This is a computational run on a nanobody (VHH, 121 residues) against a Nudix hydrolase domain-containing protein from Bacteria, a member of a family best known for cleaving nucleoside diphosphate derivatives. Every structure and every outcome here is a model's prediction; nothing has been measured at the bench. Numbering is sequential along each chain shown, not an antibody scheme.

Target sequence: MTPRVSCVFVCHDGGGEILLAKRSVRARDEPGTWDTGAGALEFGETFEQAVTREVGEEYGTAAHAIELLGVRNVLRPGSHWVALVFSVRVERAAVVNGEPHKFDELGWFRLDALPHPLHSQLPASLALLSRPAQG

Starting design: EVQLVESGGGTVQPGGSLRLSCEVSGTKLDIKNMGWDRQAPGKQRELVATIKPDPDAKYADSVKGRFAISRDKDKNTVYLEMNNLKPEDTAVYYCDVQFKKDGSTTYKNSWGQGTQVTVSS

The two are predicted to dock like this:
Amino acid sequence: MTPRVSCVFVCHDGGGEILLAKRSVRARDEPGTWDTGAGALEFGETFEQAVTREVGEEYGTAAHAIELLGVRNVLRPGSHWVALVFSVRVERAAVVNGEPHKFDELGWFRLDALPHPLHSQLPASLALLSRPAQG
Amino acid sequence: EVQLVESGGGTVQPGGSLRLSCEVSGTKLDIKNMGWDRQAPGKQRELVATIKPDPDAKYADSVKGRFAISRDKDKNTVYLEMNNLKPEDTAVYYCDVQFKKDGSTTYKNSWGQGTQVTVSS
């Protein structure tokens, strides 16, 4: 088994709120928790292509201003993911739940008023938003 | 309370057609996305088709060209027209609706109880 690559996208409205989705009660892992969107990098995709595809699949909208915030090496029992975490601007009015079998609820939240419970990995992803934007 | 009433399931021969419908009722709903998922025995639930309020439709690759989703905005009803049905289309089909209740800050999805579609000789 080799490590897999995940593109994690923290979508925002440019006005101080981020988009989170409540994982389905049928999810195998951490059901009912709030998290960002994410998807596996596919063979032959650039990071921008992968993020654009996944935002379109999960939220039904275009992705803009895609910026890499950081990389996380995520090891769990039976899995190993290299998570690339991106900031992504989306048009708030255009967002829909494009994968209702995976997500029970979507919402917009300020970083100081997050919903509960959070997915175990979400705090680490959001911590990358507070880092200075140094190349 | 939100209620979803699915109808139109049944048993058909390979190559046959069925039309599913799902009527959504409840108090003061702001309905956004509507759609259909399915679950075959022993399989995970999968997305079949969705339709936005701007009637943009999306389909799973396995049903493109054979299934057509549509919605009636006035009746809060979504339809799935299924043509050229194959044995692999056999599943329980679930209506799903994304809605926002008055005063809510989030959009939720609700599911119907499902309607069985069986494609067999």

The modelled starting design sits across a loop running from V95 to F103 of the target and the neighboring strand from D104 to F109. CDR3 does most of the work. Its Q98 reaches the target's N97, T106 hydrogen-bonds to E105, K108 lies against E105, and the backbones of Y107 and N109 pair with those of L106 and D104. From CDR1, K32 and N33 meet V95, V96 and N97. From CDR2, the K52 side chain bonds to the backbone of G60 and K58 to that of G56. Framework residues R45, L47 and W111 cover H101 and P100.

Each candidate below is built on the running best and compared with it.

## Candidate 1: K52→R, Y107→F

This candidate changes K52 in CDR2 and Y107 in CDR3. It is inferior by the score, so the starting design remains the running best. In that design, the K52 side chain bonds to the backbone of the target's G60 and lies against V96, while Y107 pairs backbone to backbone with L106. The model does not place the variant reliably, so there are no new contacts to compare. Both substitutions are conservative, and the old contacts do not explain the drop.

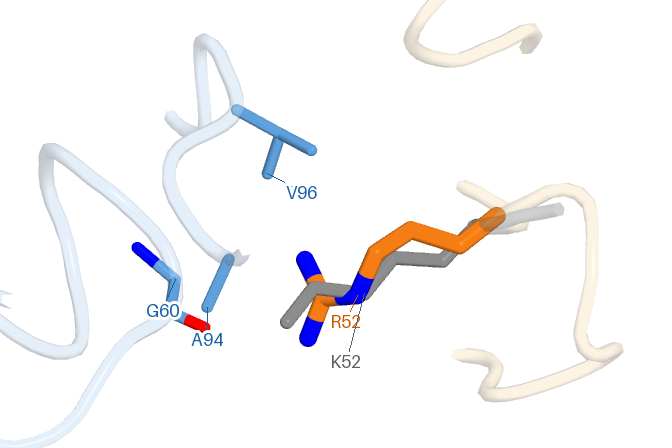
K52→R laid onto the earlier design's pose, near the target's G60, A94 and V96; old side chain gray, new one orange, target residues blue. Dashes in these pictures mark polar contacts in a single prediction; the text counts only contacts that most of the models share.

## Candidate 2: K58→R, Q98→A

Here K58 in CDR2 becomes arginine and Q98 in CDR3 becomes alanine. By the score it is about level, and the running best is unchanged. R58 shifts its side-chain bond from the backbone of G56 to that of G60, where K52 loses its own. A98 gives up Q98's contacts with V96 and N97. Elsewhere R45 gains a backbone bond to H101, and T106 reaches W34. These gains perhaps offset the loss of the Q98 amide.

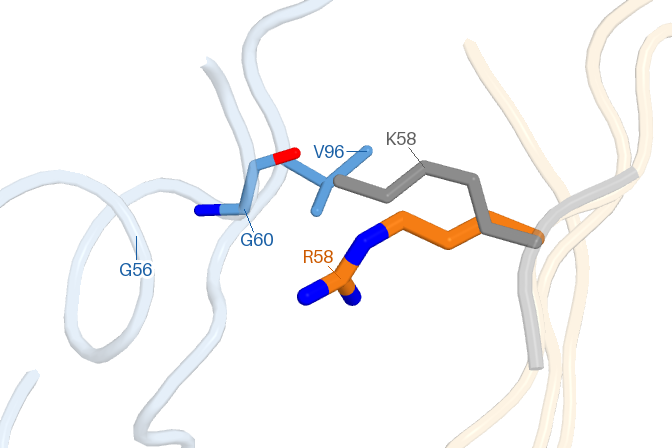
K58→R, with the old binder laid onto the new pose, near the target's G56, G60 and V96.

## Candidate 3: D96→Y, T105→M, Y107→H, N109→L

All four substitutions fall in CDR3. The candidate is far inferior by the score and is not carried forward. Before the change, D96 lies only loosely near the target's P100, and T105 near G107 and W108. Y107 pairs with the L106 backbone, while N109 bonds to N97 and pairs with the D104 backbone. None of the four replacements has a dependable predicted position. With so much altered at once, the fall cannot be assigned to any one of them.

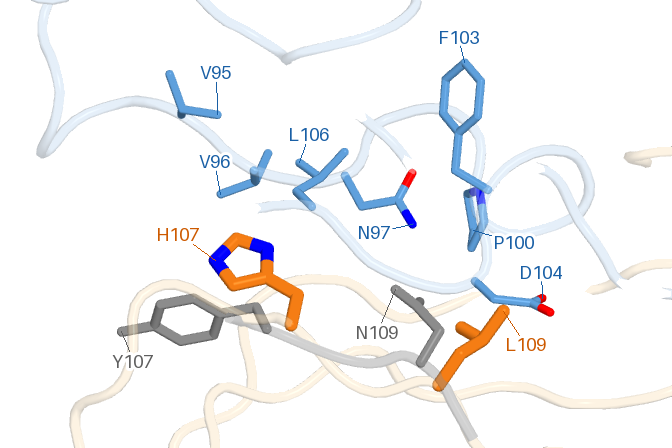
N109→L and Y107→H near the target's V95, V96, N97, P100, F103, D104 and L106.

## Candidate 4: K52→R, N109→V

K52→R returns, this time with N109→V in CDR3. The pair is superior by the score and becomes the running best. The R52 side chain bonds to the backbones of both G60 and A94 and still rests on V96. V109 gives up the asparagine's bond to N97, settles against P100 and keeps its backbone pairing with D104. N33 and Q98 lose their packing on V96. A small nonpolar side chain plausibly suits the proline, though the pair does not show which substitution matters more.

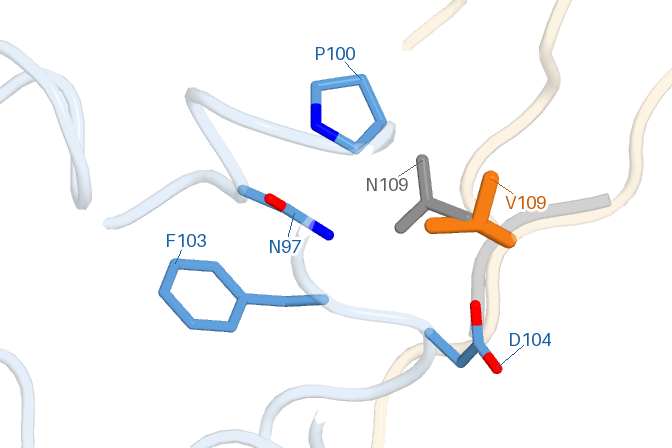
N109→V near the target's N97, P100, F103 and D104.

## Candidate 5: N33→W, K108→H

One substitution is in CDR1, the other in CDR3. By the score this candidate is far inferior, and the running best holds. N33 had only a light touch on the target's V96, while K108 lay against E105. Neither W33 nor H108 is placed with any certainty. Histidine carries less positive charge than lysine at neutral pH, which may weaken the match with acidic E105, but the much larger tryptophan could equally be at fault.

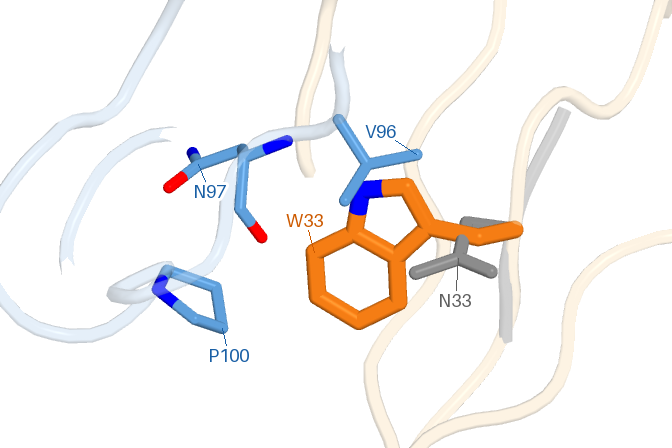
N33→W laid onto the earlier design's pose, near the target's V96, N97 and P100.

## Candidate 6: A57→L, K101→R

A57 is in CDR2 and K101 in CDR3. The candidate is inferior by the score and is dropped. Neither position has a lasting contact with the target before or after the change, and N33 even regains its packing on V96. The contacts therefore offer no explanation for the result.

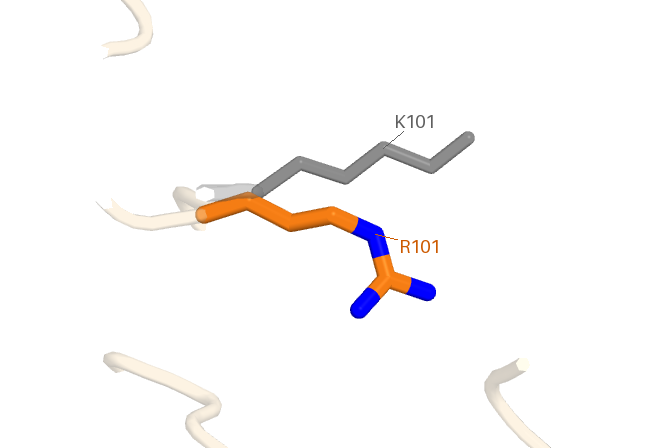
K101→R, with no target residue close enough to be drawn.

## Candidate 7: R52→W, T106→K

These substitutions replace R52 in CDR2 and T106 in CDR3. The result is far inferior by the score, leaving the running best as it was. R52 had been bonding to the backbones of G60 and A94 while resting on V96. T106 had been bonded to E105 and surrounded by W34, L106, G107 and F109 of the target. The model finds no trustworthy arrangement for either new side chain. A long, charged lysine is probably a poor replacement for a small residue beside W34 and F109, although R52→W may contribute as well.

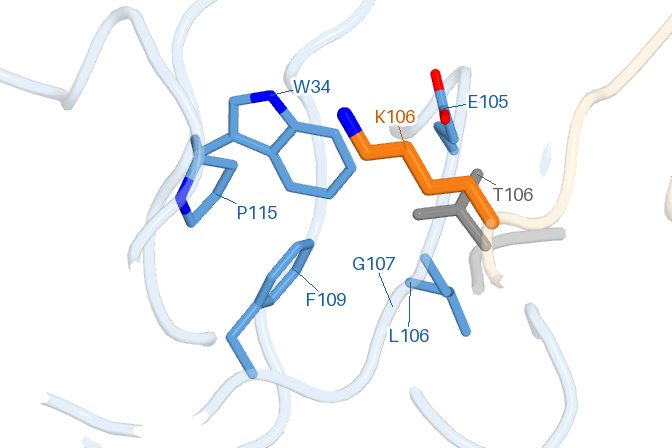
T106→K laid onto the earlier design's pose, near the target's W34, E105, L106, G107, F109 and P115.

## Candidate 8: Y107→F, K108→R

Two neighbors in CDR3 change together. The candidate is superior by the score and is the new running best. F107 keeps the backbone pairing with the target's L106 and now packs on both V96 and L106. R108 stays against E105, as the lysine did, and N33 again rests on V96. Losing the tyrosine's hydroxyl probably suits these nonpolar neighbors. The same Y107→F fared poorly beside K52→R in the starting design, so its value seems to depend on what surrounds it.

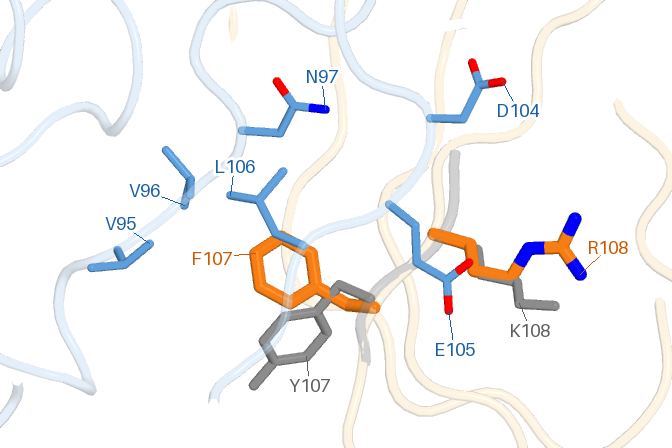
Y107→F and K108→R near the target's V95, V96, N97, D104, E105 and L106.

## Candidate 9: N33→A, D56→E, F99→H, T106→V

This set spans all three CDRs. It is superior by the score and becomes the running best. A33 touches V96 more lightly than N33 did, and positions 56 and 99 have no steady contact either way. V106 loses threonine's bond to E105 and its packing on L106 and G107, but stays against E105 and F109. Nearby, the T105 side chain gains a bond to the backbone of W108. A nonpolar valine may be better matched to F109, but four changes arrive together and none can claim the gain.

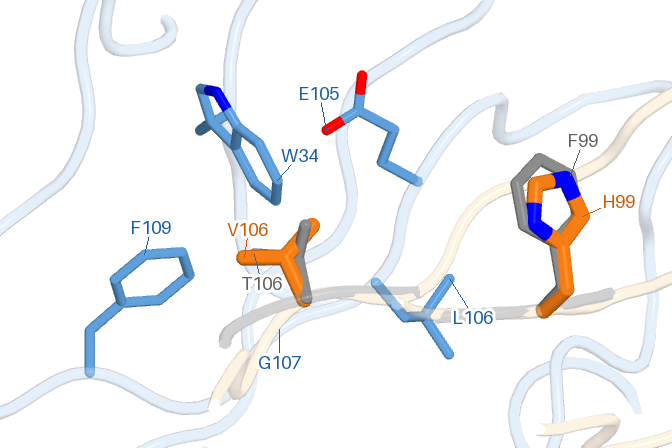
T106→V and F99→H near the target's W34, E105, L106, G107 and F109.

## Candidate 10: D30→E, K32→I

Both substitutions are in CDR1. The score shows no real difference, so the running best stays. Residue 30 has no lasting contact as either acid. K32 only grazes the target's V96, and I32 grazes V95 and V96. With so little contact at stake, a level result is unsurprising.

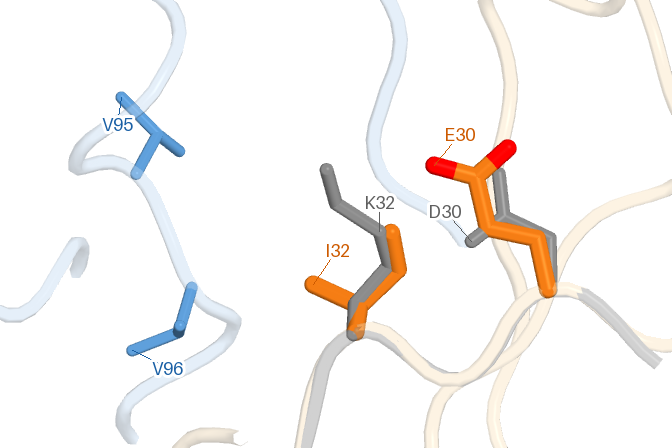
K32→I and D30→E near the target's V95 and V96.

## Candidate 11: Q98→Y, R108→N

Two CDR3 contact residues are replaced. This candidate is far inferior by the score and goes no further. Q98 had bonded through its side chain to the backbone of N97, and R108 had lain against E105. The model cannot settle on a position for Y98 or N108. Asparagine removes the positive charge facing acidic E105, a likely handicap, but the bulkier Y98 was introduced with it.

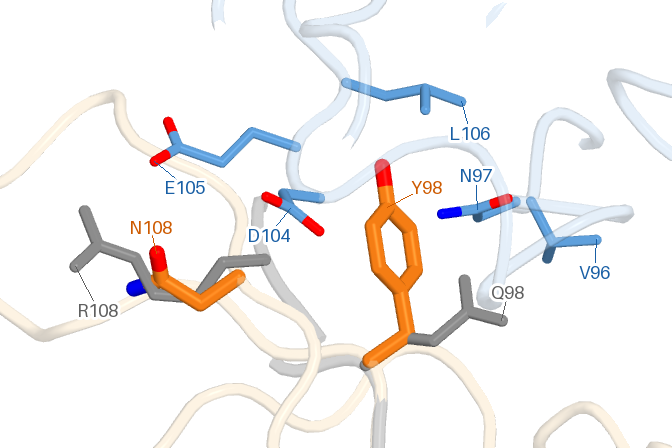
Q98→Y and R108→N laid onto the earlier design's pose, near the target's V96, N97, D104, E105 and L106.

## Candidate 12: K32→H, R52→E, F107→S, V109→I

One substitution is in CDR1, one in CDR2 and two are in CDR3. Together they are far inferior by the score, and the running best is retained. At stake are R52's bonds to the G60 and A94 backbones, F107's packing on V96 and L106, and V109's contact with P100. K32 was only a light contact. No new side chain is placed convincingly. Swapping F107 for small, polar serine probably costs nonpolar contact, but the other three changes cannot be excluded.

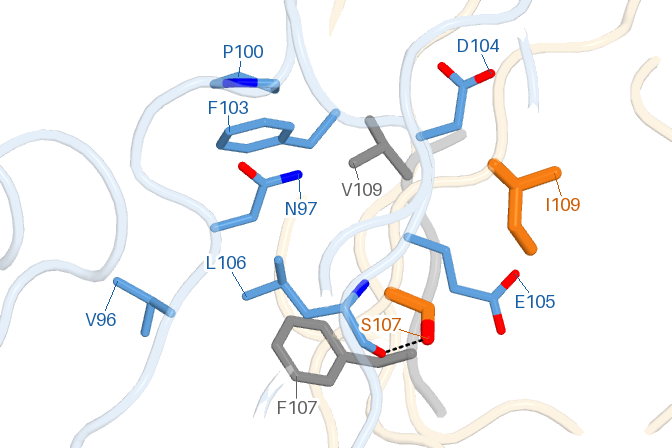
F107→S and V109→I near the target's V96, N97, P100, F103, D104, E105 and L106.

## Candidate 13: Q98→H, V106→N

Both changes lie in CDR3. By the score the candidate is far inferior, so nothing is carried forward. It replaces the glutamine that bonds to the N97 backbone and the valine that packs on E105 and F109. Neither replacement has a reliable predicted position. Asparagine is probably too polar to replace valine beside F109, though Q98→H may also do harm.

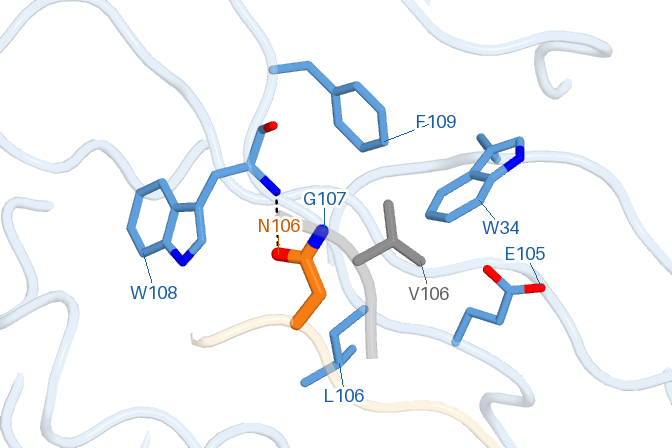
V106→N near the target's W34, E105, L106, G107, W108 and F109.

## Candidate 14: R52→Y, R108→T

An arginine is lost from CDR2 and another from CDR3. The candidate is inferior by the score, and the running best remains. Y52 still rests on V96 but no longer bonds to the backbones of G60 and A94. T108 still lies against E105. The missing positive charge opposite that acid is a plausible cost, but the pair does not separate it from the change at 52.

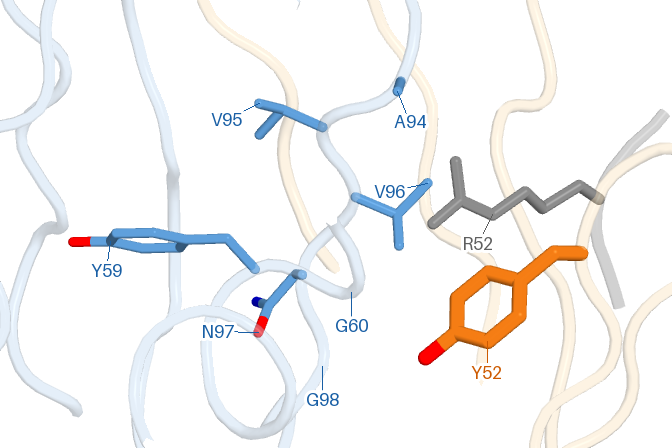
R52→Y near the target's Y59, G60, A94, V95, V96, N97 and G98.

## Candidate 15: V106→T, V109→W

Position 106 returns to its original threonine, and V109 becomes tryptophan. The outcome is far inferior by the score, and the running best survives. V106 had packed on E105 and F109, and V109 on P100 while pairing with the D104 backbone. The new side chains have no dependable placement. Since earlier running bests carried T106, the bulk of W109 is the likelier problem, though this is not isolated.

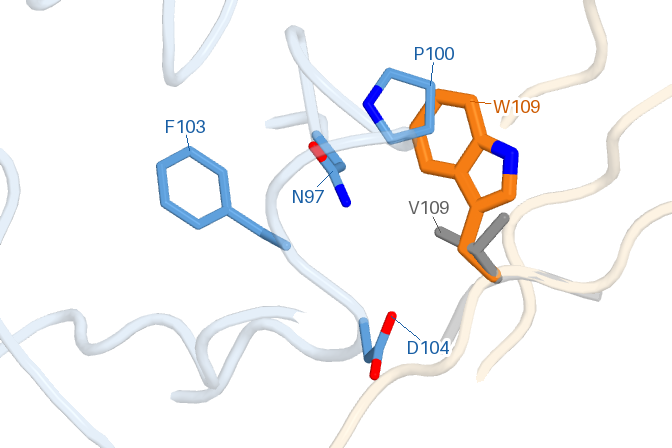
V109→W laid onto the earlier design's pose, near the target's N97, P100, F103 and D104.

## Candidate 16: K32→I, R52→K

K32→I is tried again, now with R52 returned to lysine. The score barely distinguishes the candidate from the running best, which is kept. K52 makes the same contacts as R52: side-chain bonds to the backbones of G60 and A94, and packing on V96. I32 again only brushes V95 and V96. Either long, positively charged side chain appears to serve at 52.

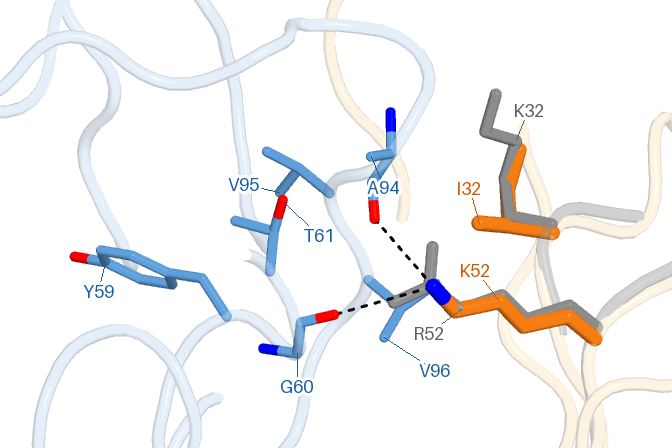
R52→K and K32→I near the target's Y59, G60, T61, A94, V95 and V96.

## Candidate 17: T105→Y, V109→T

Two more CDR3 positions change. The candidate is far inferior by the score and is set aside. T109 looks comfortable: it stays on P100, keeps the backbone pairing with D104 and adds a bond to N97. T105, however, had bonded to W108 through both backbone and side chain, and Y105 keeps neither bond, making only loose contact with R92, L106, G107 and W108. The larger tyrosine is therefore the likelier cause, though the pair does not prove it.

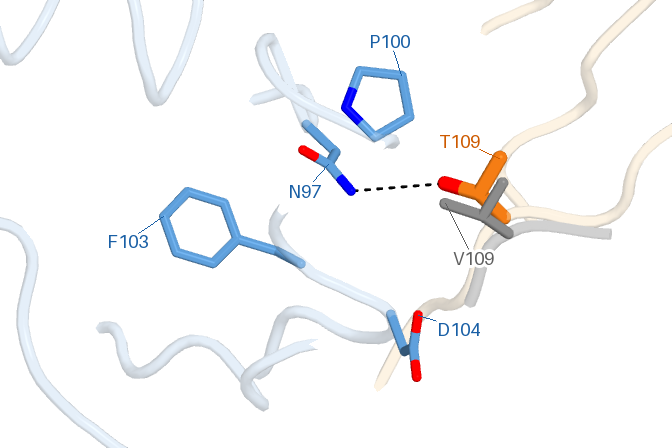
V109→T near the target's N97, P100, F103 and D104.

## Candidate 18: R52→L, V109→N

R52 becomes leucine, and V109 returns to asparagine. The result is about level by the score, and the running best stands. L52 loses the bonds to the G60 and A94 backbones but packs on A94 and V96. N109 bonds to N97 while giving up P100 and the backbone pairing with D104. K32 gains side-chain bonds to the backbones of R92 and A93, K58 packs on G60, and R45 leaves H101. The new contacts may compensate for those lost.

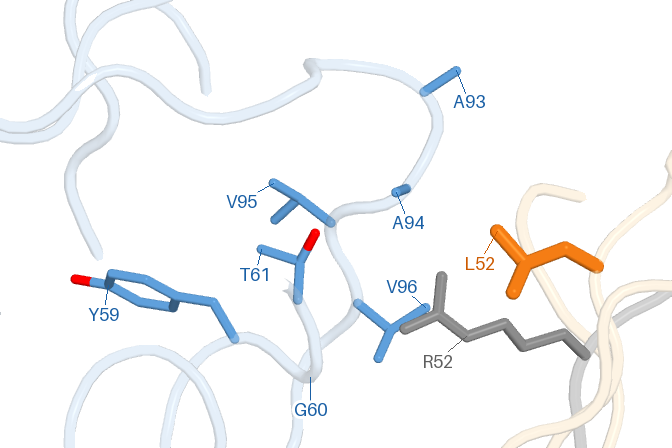
R52→L near the target's Y59, G60, T61, A93, A94, V95 and V96.

## The design that remains

The overall best is the design from candidate 9, which differs from the start by K52→R, N109→V, Y107→F, K108→R, N33→A, D56→E, F99→H and T106→V. It is far superior to the starting design by the score, and its interface is predicted with confidence.

Final design: EVQLVESGGGTVQPGGSLRLSCEVSGTKLDIKAMGWDRQAPGKQRELVATIRPDPEAKYADSVKGRFAISRDKDKNTVYLEMNNLKPEDTAVYYCDVQHKKDGSTVFRVSWGQGTQVTVSS

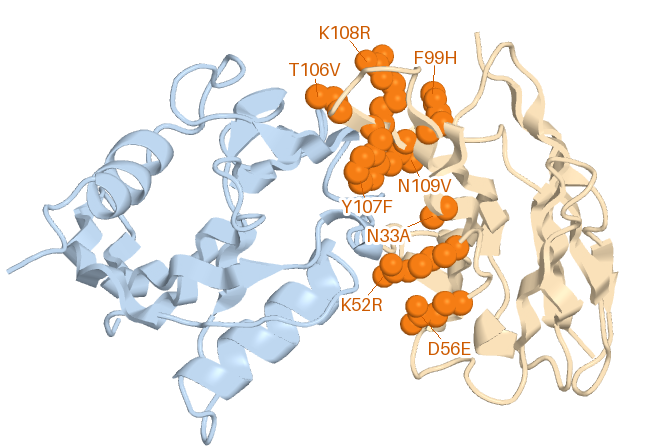
The whole final complex, target pale blue and binder pale orange, with the side chains that differ from the start shown as orange spheres.

## What this target wants from a binder

The predictions favor a CDR3 that lies along the target's D104–F109 strand. Position 107 does best as phenylalanine, packed on V96 and L106, provided its surroundings suit it. Small side chains are favored at 106, where valine sits beside F109; lysine and asparagine appear only in candidates that fall badly. At 109, valine suits P100 and asparagine is tolerated, while leucine, isoleucine and tryptophan appear only in failing combinations. Threonine at 105 is worth keeping for its bonds to W108.

Position 108 favors a positive charge facing E105: lysine and arginine both serve, while every candidate with histidine, asparagine or threonine there loses ground. Position 52 is more forgiving. Lysine and arginine reach the backbones of G60 and A94, and leucine can hold level in the right company, but tryptophan, glutamate and tyrosine occur only in losing pairs or sets. At 98, glutamine's bond to the N97 backbone looks useful but not indispensable, since alanine once broke even; tyrosine and histidine are riskier choices.

Around these, the framework residues R45, L47 and W111 cover P100 and H101 and were never varied, so their importance is untested. CDR1 is a lighter contributor, with isoleucine tolerated at 32 and alanine accepted at 33. Most substitutions were tried in company, so these preferences are best read as modelled tendencies, strongest where several candidates agree.